# An antibody interface for an FeS cluster biogenesis protein

The target is an FeS cluster biogenesis domain-containing protein from Bacillales, possibly just one domain of it. Its site combines a helix with neighbouring strands and loops, and the binder is an antibody Fv.

Target sequence: MKITDEAKQLLSNFLNEKGAGGIRLSSVAGCCGPQYNVSVDDPTESDTVQTINGIKVAIDSQIEGTEDITLDIEENQNGANLILTGGSNCC

Starting antibody: VH: QVQLVQSGAEVKKPGASVKVSCKAFGYTFTSRRIHWVRQAPGQGLEWVGWINPNSGDTNYAQKFQGRVTMTRDTSISTAYMELSRLRSDDTAVYYCARQQTKLYGMGIWGQGTMVTVSS VL: DIQMTQSPSSVSASVGDRVTIACRASESIRYSLNWYQQRPGKAPQLLIYAALFRFSGVPSRFSGSGSGTDFTLTINSLQPEDFATYYCQQDYDEPYTFGGGTKLEIK

Backbone model:
């Protein structure tokens, strides 16, 4: 998993304002394969905790394909939203 | 499976009271706040208040202060909302909803209870 | 009380379209904004919490952006099941007020 500098900046601002320690990467079944999700949940006991581009990330030990995933931003008129790229996009 | 199951529809006359129940399943009932949200027919959502099932502490929207009482019975994992001095504009679907950990929105909702106030 | 203003009140769109829905708070709520979807006759369902994060099980075509007073929900590649009413809600300060809703209709 990679985190772009732009996504790092957005996440750092958010985590500082909320007093949260990091993010969690998980997945659920989707119509075209696993759908990855980023949340502000605490790590579970089975998660692997890593620091990626200065952000603590808890990764669910049961998910696969995370090396191909990039956490990035998409800019719009009212700010930036988080996006995941490199995973399944067919649905 | 985590779910909230509410009591059935009610028809009341103006001036009466109604008490809606919300029974929790599949999680530790005292671990999360329960919110109450109402929706008048064809209208948007309106927050009524919350109860902390562990402490019994409550907070109500000012509009409902003095008319609403939220309680719980931890022995049966059930939250209650009672609304008194009913009037026709209290006609709405009343939802209970469980707050996420760390106050990040309401993730689990009951099916809703229709309360109709008419003469 | 913090007032939440949604726009537009309704929008017509086709399957596959990109739709954006705006929400404005009367004062800064930082990141304390949630988005809900309500299908006809159903309870609301949480989509986005803390302005930026999808709730578990929510498809990746939904995304949230903004902080402070101006927020956006974006639906990329609209699906048939996405035709519903959408509400923003702040949980920065009580009472936790909702926006007036945005009805998304099939074109």
């Amino acid at each position: 998993m990679k985190i772009t500098d732009e996504a790092k900046q957005l996440l750092s601002n958010f985590l500082n304002e909320k007093g949260a320690g990091g993010i969690r990467l998980s997945s659920v079944a989707g119509c075209c394969g696993p759908q990855y999700n980023v949340s502000v949940d605490d790590p579970t006991e089975s998660d692997t905790v890593q620091t990626i581009n200065g952000i603590k990330v808890a990764i669910d030990s049961q998910i696969e394909g995370t090396e191909d995933i990039t956490l990035d931003i998409e800019e719009n008129q009212n700010g930036a939203n988080l996006i995941l790229t490199g995973g399944s996009n067919c649905c | 499976q985590v779910q909230l199951v509410q009591s059935g529809a009610e028809v009341k006359k103006p001036g009466a009271s109604v008490k809606v129940s919300c029974k929790a399943f599949g999680y530790t009932f005292t671990s999360r706040r329960i919110h109450w949200v109402r929706q008048a027919p064809g209208q948007g959502l309106e927050w009524v208040g919350w109860i902390n099932p562990n402490s019994g502490d409550t907070n109500y929207a000012q509009k409902f202060q003095g008319r609403v009482t939220m309680t719980r019975d931890t022995s049966i994992s059930t939250a209650y909302m009672e609304l008194s001095r009913l009037r026709s504009d209290d006609t709405a679907v009343y939802y209970c909803a469980r707050q996420q950990t760390k106050l990040y929105g309401m993730g689990i909702w009951g099916q809703g209870t229709m309360v109709t106030v008419s003469s | 009380d913090i007032q939440m203003t949604q726009s537009p009140s309704s929008v017509s769109a086709s399957v596959g379209d990109r739709v954006t829905i705006a929400c404005r708070a009367s004062e800064s709520i930082r990141y304390s904004l949630n988005w809900y979807q309500q299908r006809p006759g159903k309870a609301p369902q949480l989509l986005i919490y803390a302005a930026l994060f999808r709730f578990s099980g929510v498809p990746s075509r939904f995304s949230g952006s903004g902080s402070g007073t101006d927020f956006t929900l974006t639906i990329n590649s609209l699906q048939p099941e996405d035709f519903a009413t959408y509400y923003c809600q702040q949980d920065y300060d009580e009472p936790y007020t909702f926006g007036g809703g945005t009805k998304l209709e099939i074109k």

Every structure here is a computer model, and every effect on binding is predicted from those models, not measured. Numbering runs sequentially along each chain, without an antibody scheme.

The target's helix presents hydrophobic L10 and F14 beside charged E17 and K18. A strand carrying N37, V38 and S39 runs into a loop with V40 and the acidic D41 and D42. Each candidate is made from the current lead, initially the starting antibody, and compared with it.

## Light-chain loops at the strands and helix

Does the candidate with R to I at light-chain position 54 bind less well than the current lead?

Prediction: No, it binds better and becomes the lead. In CDR-L2, the arginine only grazes target Y36, N37, V38 and L84, and isoleucine grazes N37 and V38. Such faint contacts do not explain the gain, though a compact nonpolar side chain may suit this uncharged patch better.

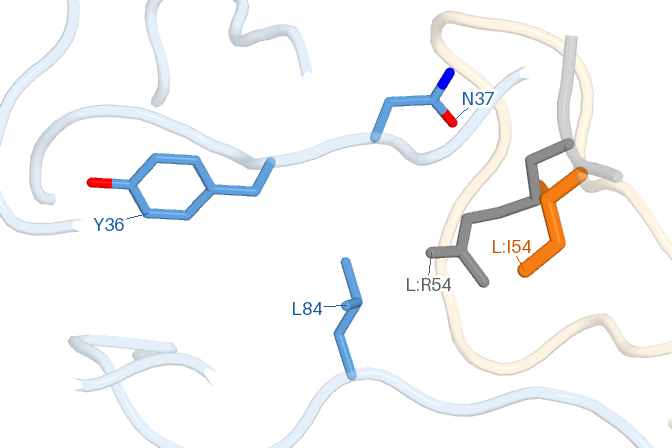
R to I at light-chain position 54, with the old side chain gray, the new one orange, and target Y36, N37 and L84 blue. Dashes in these pictures mark polar contacts in a single prediction; the text goes by what most predictions agree on, which may be fewer bonds.

Is binding increased, decreased or unchanged by S to L at light-chain position 56?

Prediction: Decreased, so serine stays. Serine brushes target V28 and N37, while leucine rests against N37. The closer contact does not account for the loss; perhaps leucine's shape fits these strands awkwardly.

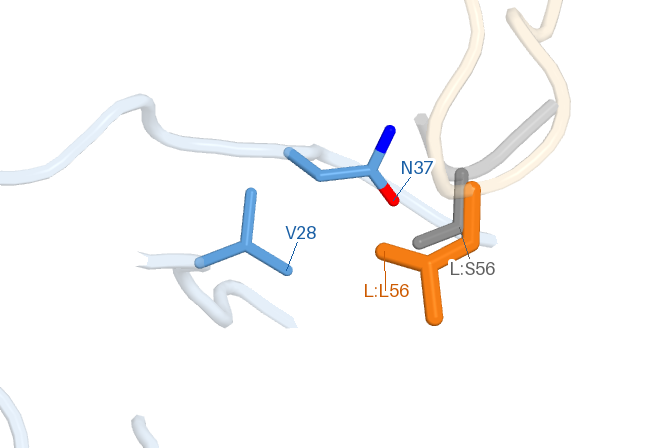
S to L at light-chain position 56, with target V28 and N37.

Does Y to H at light-chain position 31 make a better binder?

Prediction: No, a far worse one, and tyrosine is kept. This CDR-L1 tyrosine lies against target F14 and E17. Histidine does too, adding side-chain and backbone hydrogen bonds to E17. Light-chain R30 also settles against E17, but light-chain L52 loses target F14. Hydrophobic coverage of the helix may matter more than the added polar bonds.

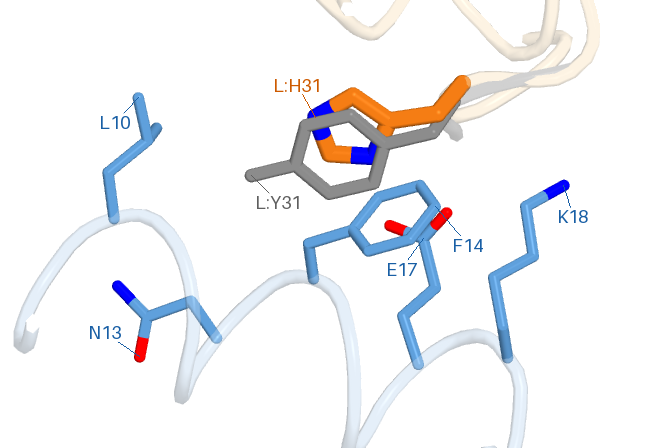
Y to H at light-chain position 31, with target helix residues including F14 and E17.

## The heavy-chain loops and the interface rim

Is Y to Q at heavy-chain position 104 likely to strengthen binding?

Prediction: No, it is probably neutral, and the lead stands. In the current lead this CDR-H3 tyrosine only skims target K18, and glutamine skims V40 and D41. Trading one marginal contact for another plausibly changes little.

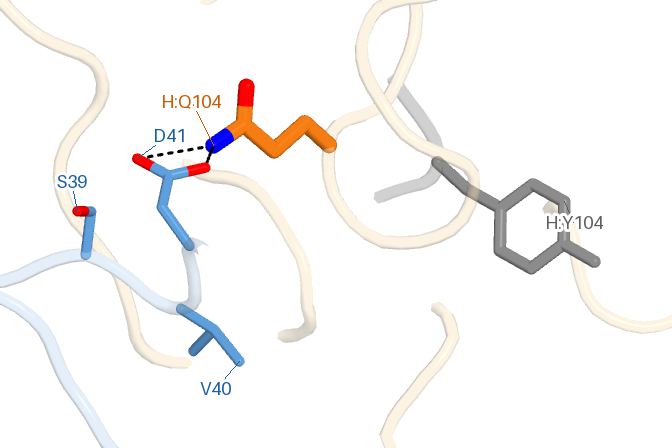
Y to Q at heavy-chain position 104, with target S39, V40 and D41 and the old binder laid onto the new pose.

Does binding improve with T to R at heavy-chain position 101, G to E at heavy-chain position 105 and S to L at light-chain position 56 together?

Prediction: No, binding is far worse, and none is kept. Heavy-chain R101 lies against target D41 and forms a salt bridge, where threonine has no lasting contact. Light-chain L56 presses on target V28 and N37, which serine only brushes. Light-chain S65 and T72 gain hydrogen bonds to target N76 and N78, respectively.

These gains leave the loss unexplained. Neither residue at heavy-chain position 105 holds the target, though replacing glycine could strain the loop, and the leucine is already unfavorable alone. The blame cannot be apportioned.

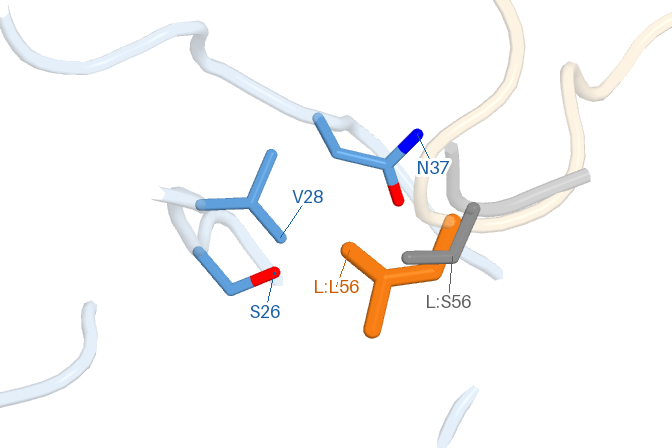
S to L at light-chain position 56, with target S26, V28 and N37.

Does a candidate combining S to D at heavy-chain position 31, T to R at heavy-chain position 101 and R to G at light-chain position 30 bind less well than the current lead?

Prediction: No, it binds better, and all three replacements carry forward. Heavy-chain position 101 goes from no lasting contact to a salt bridge with target D42, a sensible pairing for an acidic loop. Heavy-chain position 31 stays unengaged, and light-chain position 30 grazes target E17 before and after. The bridge may help, but no replacement is tested alone.

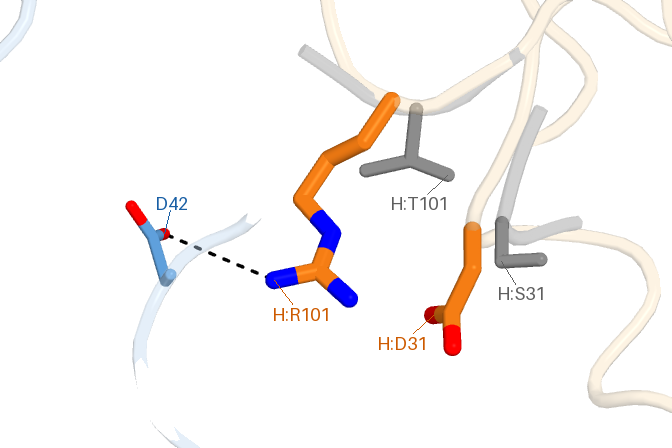
T to R at heavy-chain position 101 and S to D at heavy-chain position 31, with target D42.

How would you classify binding after S to I at light-chain position 56: increased, decreased or unchanged?

Prediction: Increased, and this becomes the lead. Serine only brushes target N37, whereas isoleucine nestles against V28 and N37. Since leucine hurts in an earlier lead, hydrophobicity alone seems insufficient. Isoleucine branches nearer the backbone, which may fit the strands better, although the surrounding design also differs.

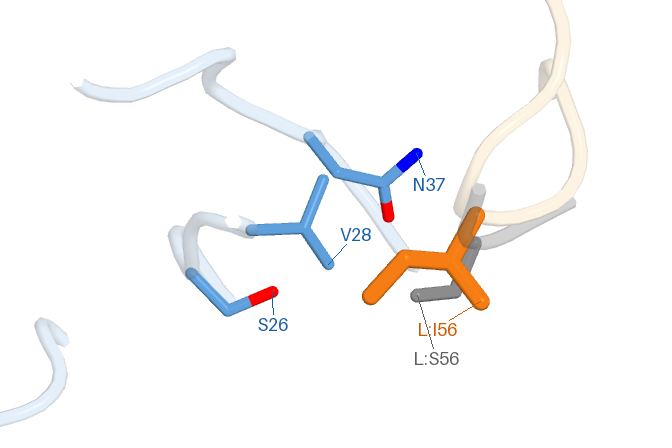
S to I at light-chain position 56, with target S26, V28 and N37.

## Around the helix and the adjoining strand

Does Y to N at light-chain position 49 make this antibody a better binder?

Prediction: No, a much worse one, so the lead is unchanged. The framework tyrosine rests on target S39. With asparagine, no reliable binding arrangement emerges, so there are no new contacts to read. A short amide probably cannot replace the ring's broad surface.

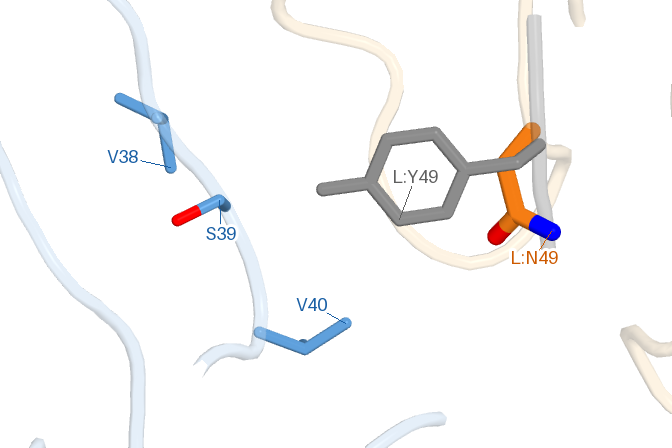
Y to N at light-chain position 49, laid onto the earlier design's pose, with target V38, S39 and V40.

Is S to W at light-chain position 32 likely to strengthen binding?

Prediction: No, it probably weakens it greatly, and serine stays. Serine hydrogen-bonds to target K18, while the tryptophan candidate cannot be placed with confidence. The bulky ring removes the bonding hydroxyl and may crowd the helix.

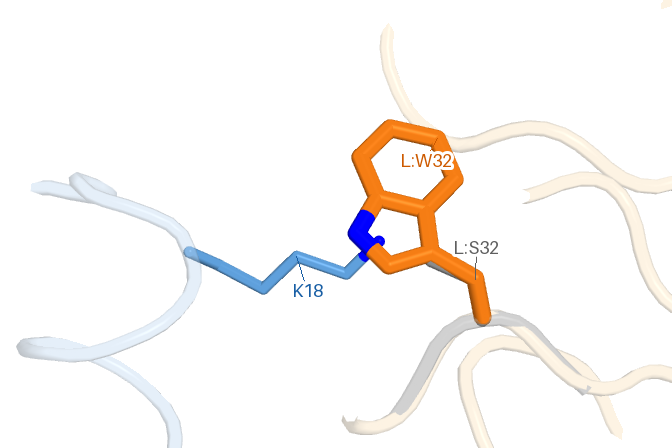
S to W at light-chain position 32, laid onto the earlier design's pose, with target K18.

A quick question: does Y to L at light-chain position 49 improve binding?

Prediction: No, it binds far worse and is dropped. Tyrosine's contact with target S39 again gives way to an uncertain arrangement. With both polar asparagine and hydrophobic leucine failing, the position seems to need tyrosine's reach, flat ring or hydroxyl.

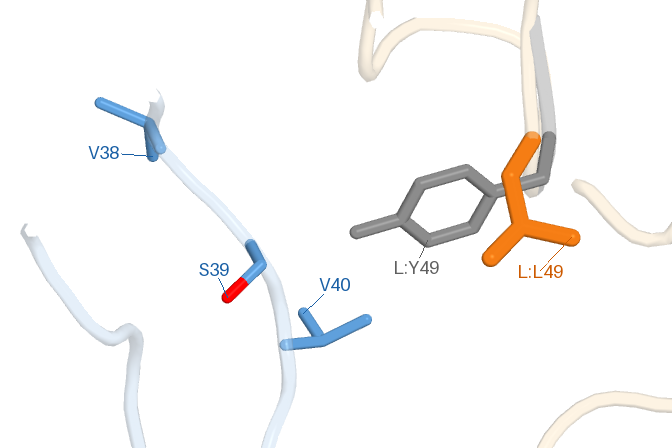
Y to L at light-chain position 49, laid onto the earlier design's pose, with target V38, S39 and V40.

Does a candidate with R to T at heavy-chain position 101, Y to M at heavy-chain position 104 and E to I at light-chain position 94 bind less well than the current lead?

Prediction: Yes, less well, and none is retained. In this lead, heavy-chain Y104 sits against target K18 and V40, contacts that methionine lacks. Heavy-chain R101 no longer holds a steady contact, and threonine only grazes target D41. Light-chain position 94 is unengaged either way. Losing the aromatic packing is a plausible cause, but it is not isolated.

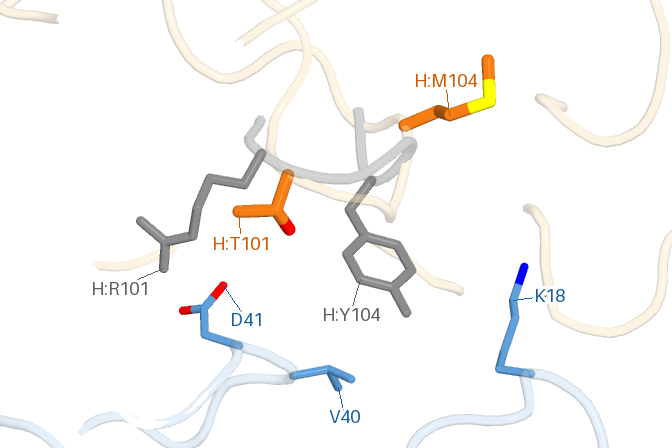
Y to M at heavy-chain position 104 and R to T at heavy-chain position 101, with target K18, V40 and D41.

Does S to Q at light-chain position 32 leave binding increased, decreased or unchanged?

Prediction: Decreased, so serine remains. Its hydrogen bond to target K18 becomes a glancing touch. Glutamine can accept hydrogen bonds but is presumably too long here. Together with tryptophan's larger loss, this suggests a spot suited to a small polar residue.

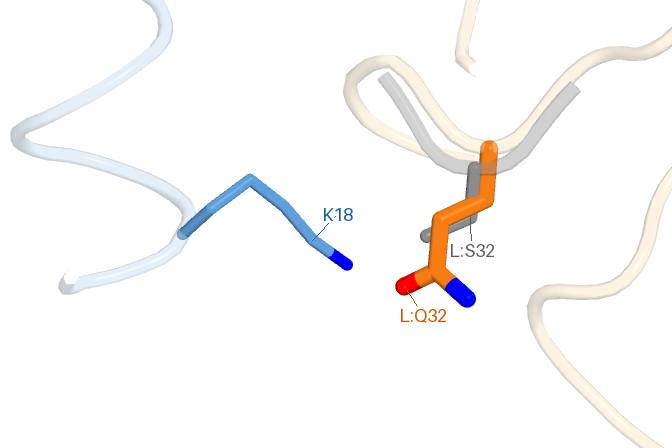
S to Q at light-chain position 32, with target K18.

Does G to Y at light-chain position 30 make a better binder?

Prediction: No, a worse one, and glycine stays. Tyrosine lies against target E17, which glycine scarcely reaches, so lost contact is not the explanation. The loop may benefit from glycine's flexibility or lack of bulk.

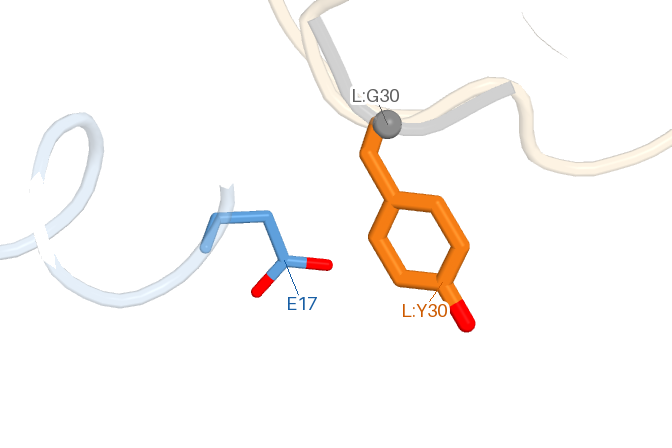
G to Y at light-chain position 30, with target E17.

Is A to K at light-chain position 50 likely to strengthen binding?

Prediction: No, it probably weakens it sharply, and alanine is kept. Alanine sits against target F14. With lysine the antibody binds in a different orientation, and the new side chain merely skims target Q35 and N37. A long, charged residue apparently cannot use alanine's place beside the ring.

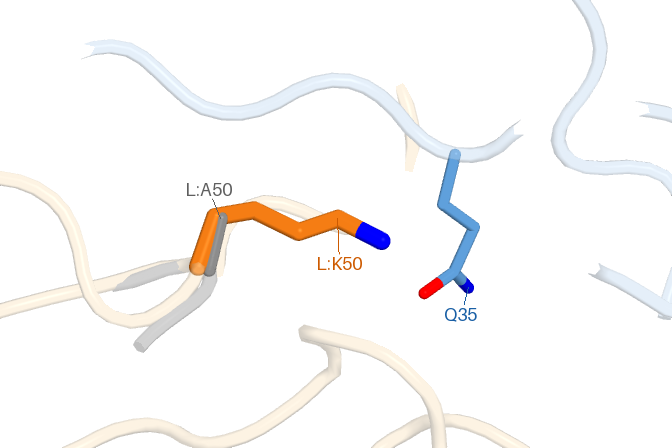
A to K at light-chain position 50, with target Q35 and the old binder laid onto the new pose.

Does binding go up with Y to S at heavy-chain position 104, L to M at light-chain position 52 and F to M at light-chain position 53?

Prediction: No, it falls steeply, and the lead stands. In the lead, heavy-chain Y104 meets target K18 and V40, and light-chain L52 covers target L10 and F14. Light-chain F53 nestles among target F14, I23, V38, S39, V40 and L82. The candidate has no dependable binding arrangement. Flexible methionines and a small serine may fill these spaces poorly, but their effects cannot be separated.

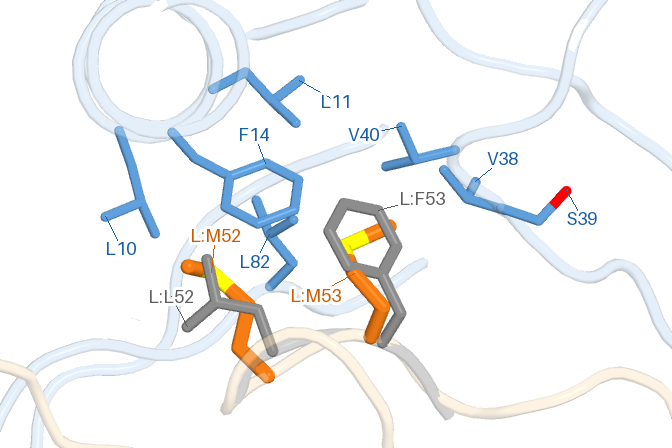
F to M at light-chain position 53 and L to M at light-chain position 52, with target residues including L10, F14, V38, V40 and L82.

## The whole interface

The best design overall: VH: QVQLVQSGAEVKKPGASVKVSCKAFGYTFTDRRIHWVRQAPGQGLEWVGWINPNSGDTNYAQKFQGRVTMTRDTSISTAYMELSRLRSDDTAVYYCARQQRKLYGMGIWGQGTMVTVSS VL: DIQMTQSPSSVSASVGDRVTIACRASESIGYSLNWYQQRPGKAPQLLIYAALFIFIGVPSRFSGSGSGTDFTLTINSLQPEDFATYYCQQDYDEPYTFGGGTKLEIK

It carries heavy-chain D31 and R101 with light-chain G30, I54 and I56. It is predicted to bind far better than the starting antibody, with a confidently modelled interface.

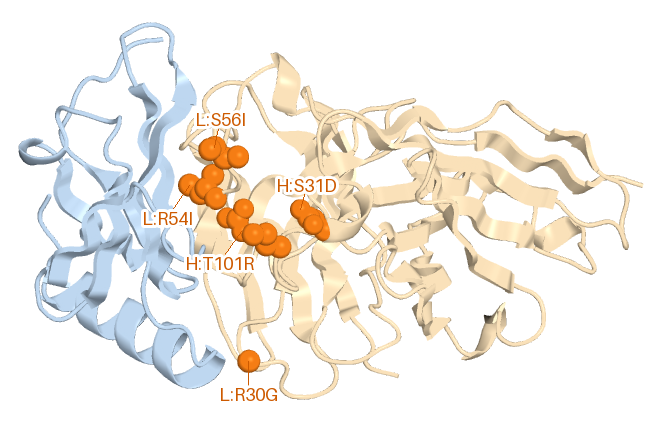
The final complex, with the target pale blue, the binder pale orange and side chains that differ from the start as orange spheres.

The predictions favor an interface carried mainly by light-chain residues. Aromatic Y31 and F53, small A50 and aliphatic L52 surround target F14, although L52 and F53 are never tested singly. Light-chain position 49 favors tyrosine against target S39, and position 32 a small serine bonding to target K18. Along the strands, isoleucine is favored at light-chain positions 54 and 56: the first makes a backbone hydrogen bond to target N37, and the second covers target V28 and N37.

At the modelled rim, heavy-chain Y104 meets target K18 and V40, and the salt bridge to target D42 finally comes from heavy-chain K102 instead of R101. Light-chain framework residues V58, S63, S65 and T72 add contacts whose importance is untested.

The predictions disfavor a long charged residue at light-chain position 50, bulk at 30 or 32, leucine at 56, and giving up the tyrosines at 31 or 49. They favor preserving the fit around target F14, and added contacts alone do not ensure better predicted binding.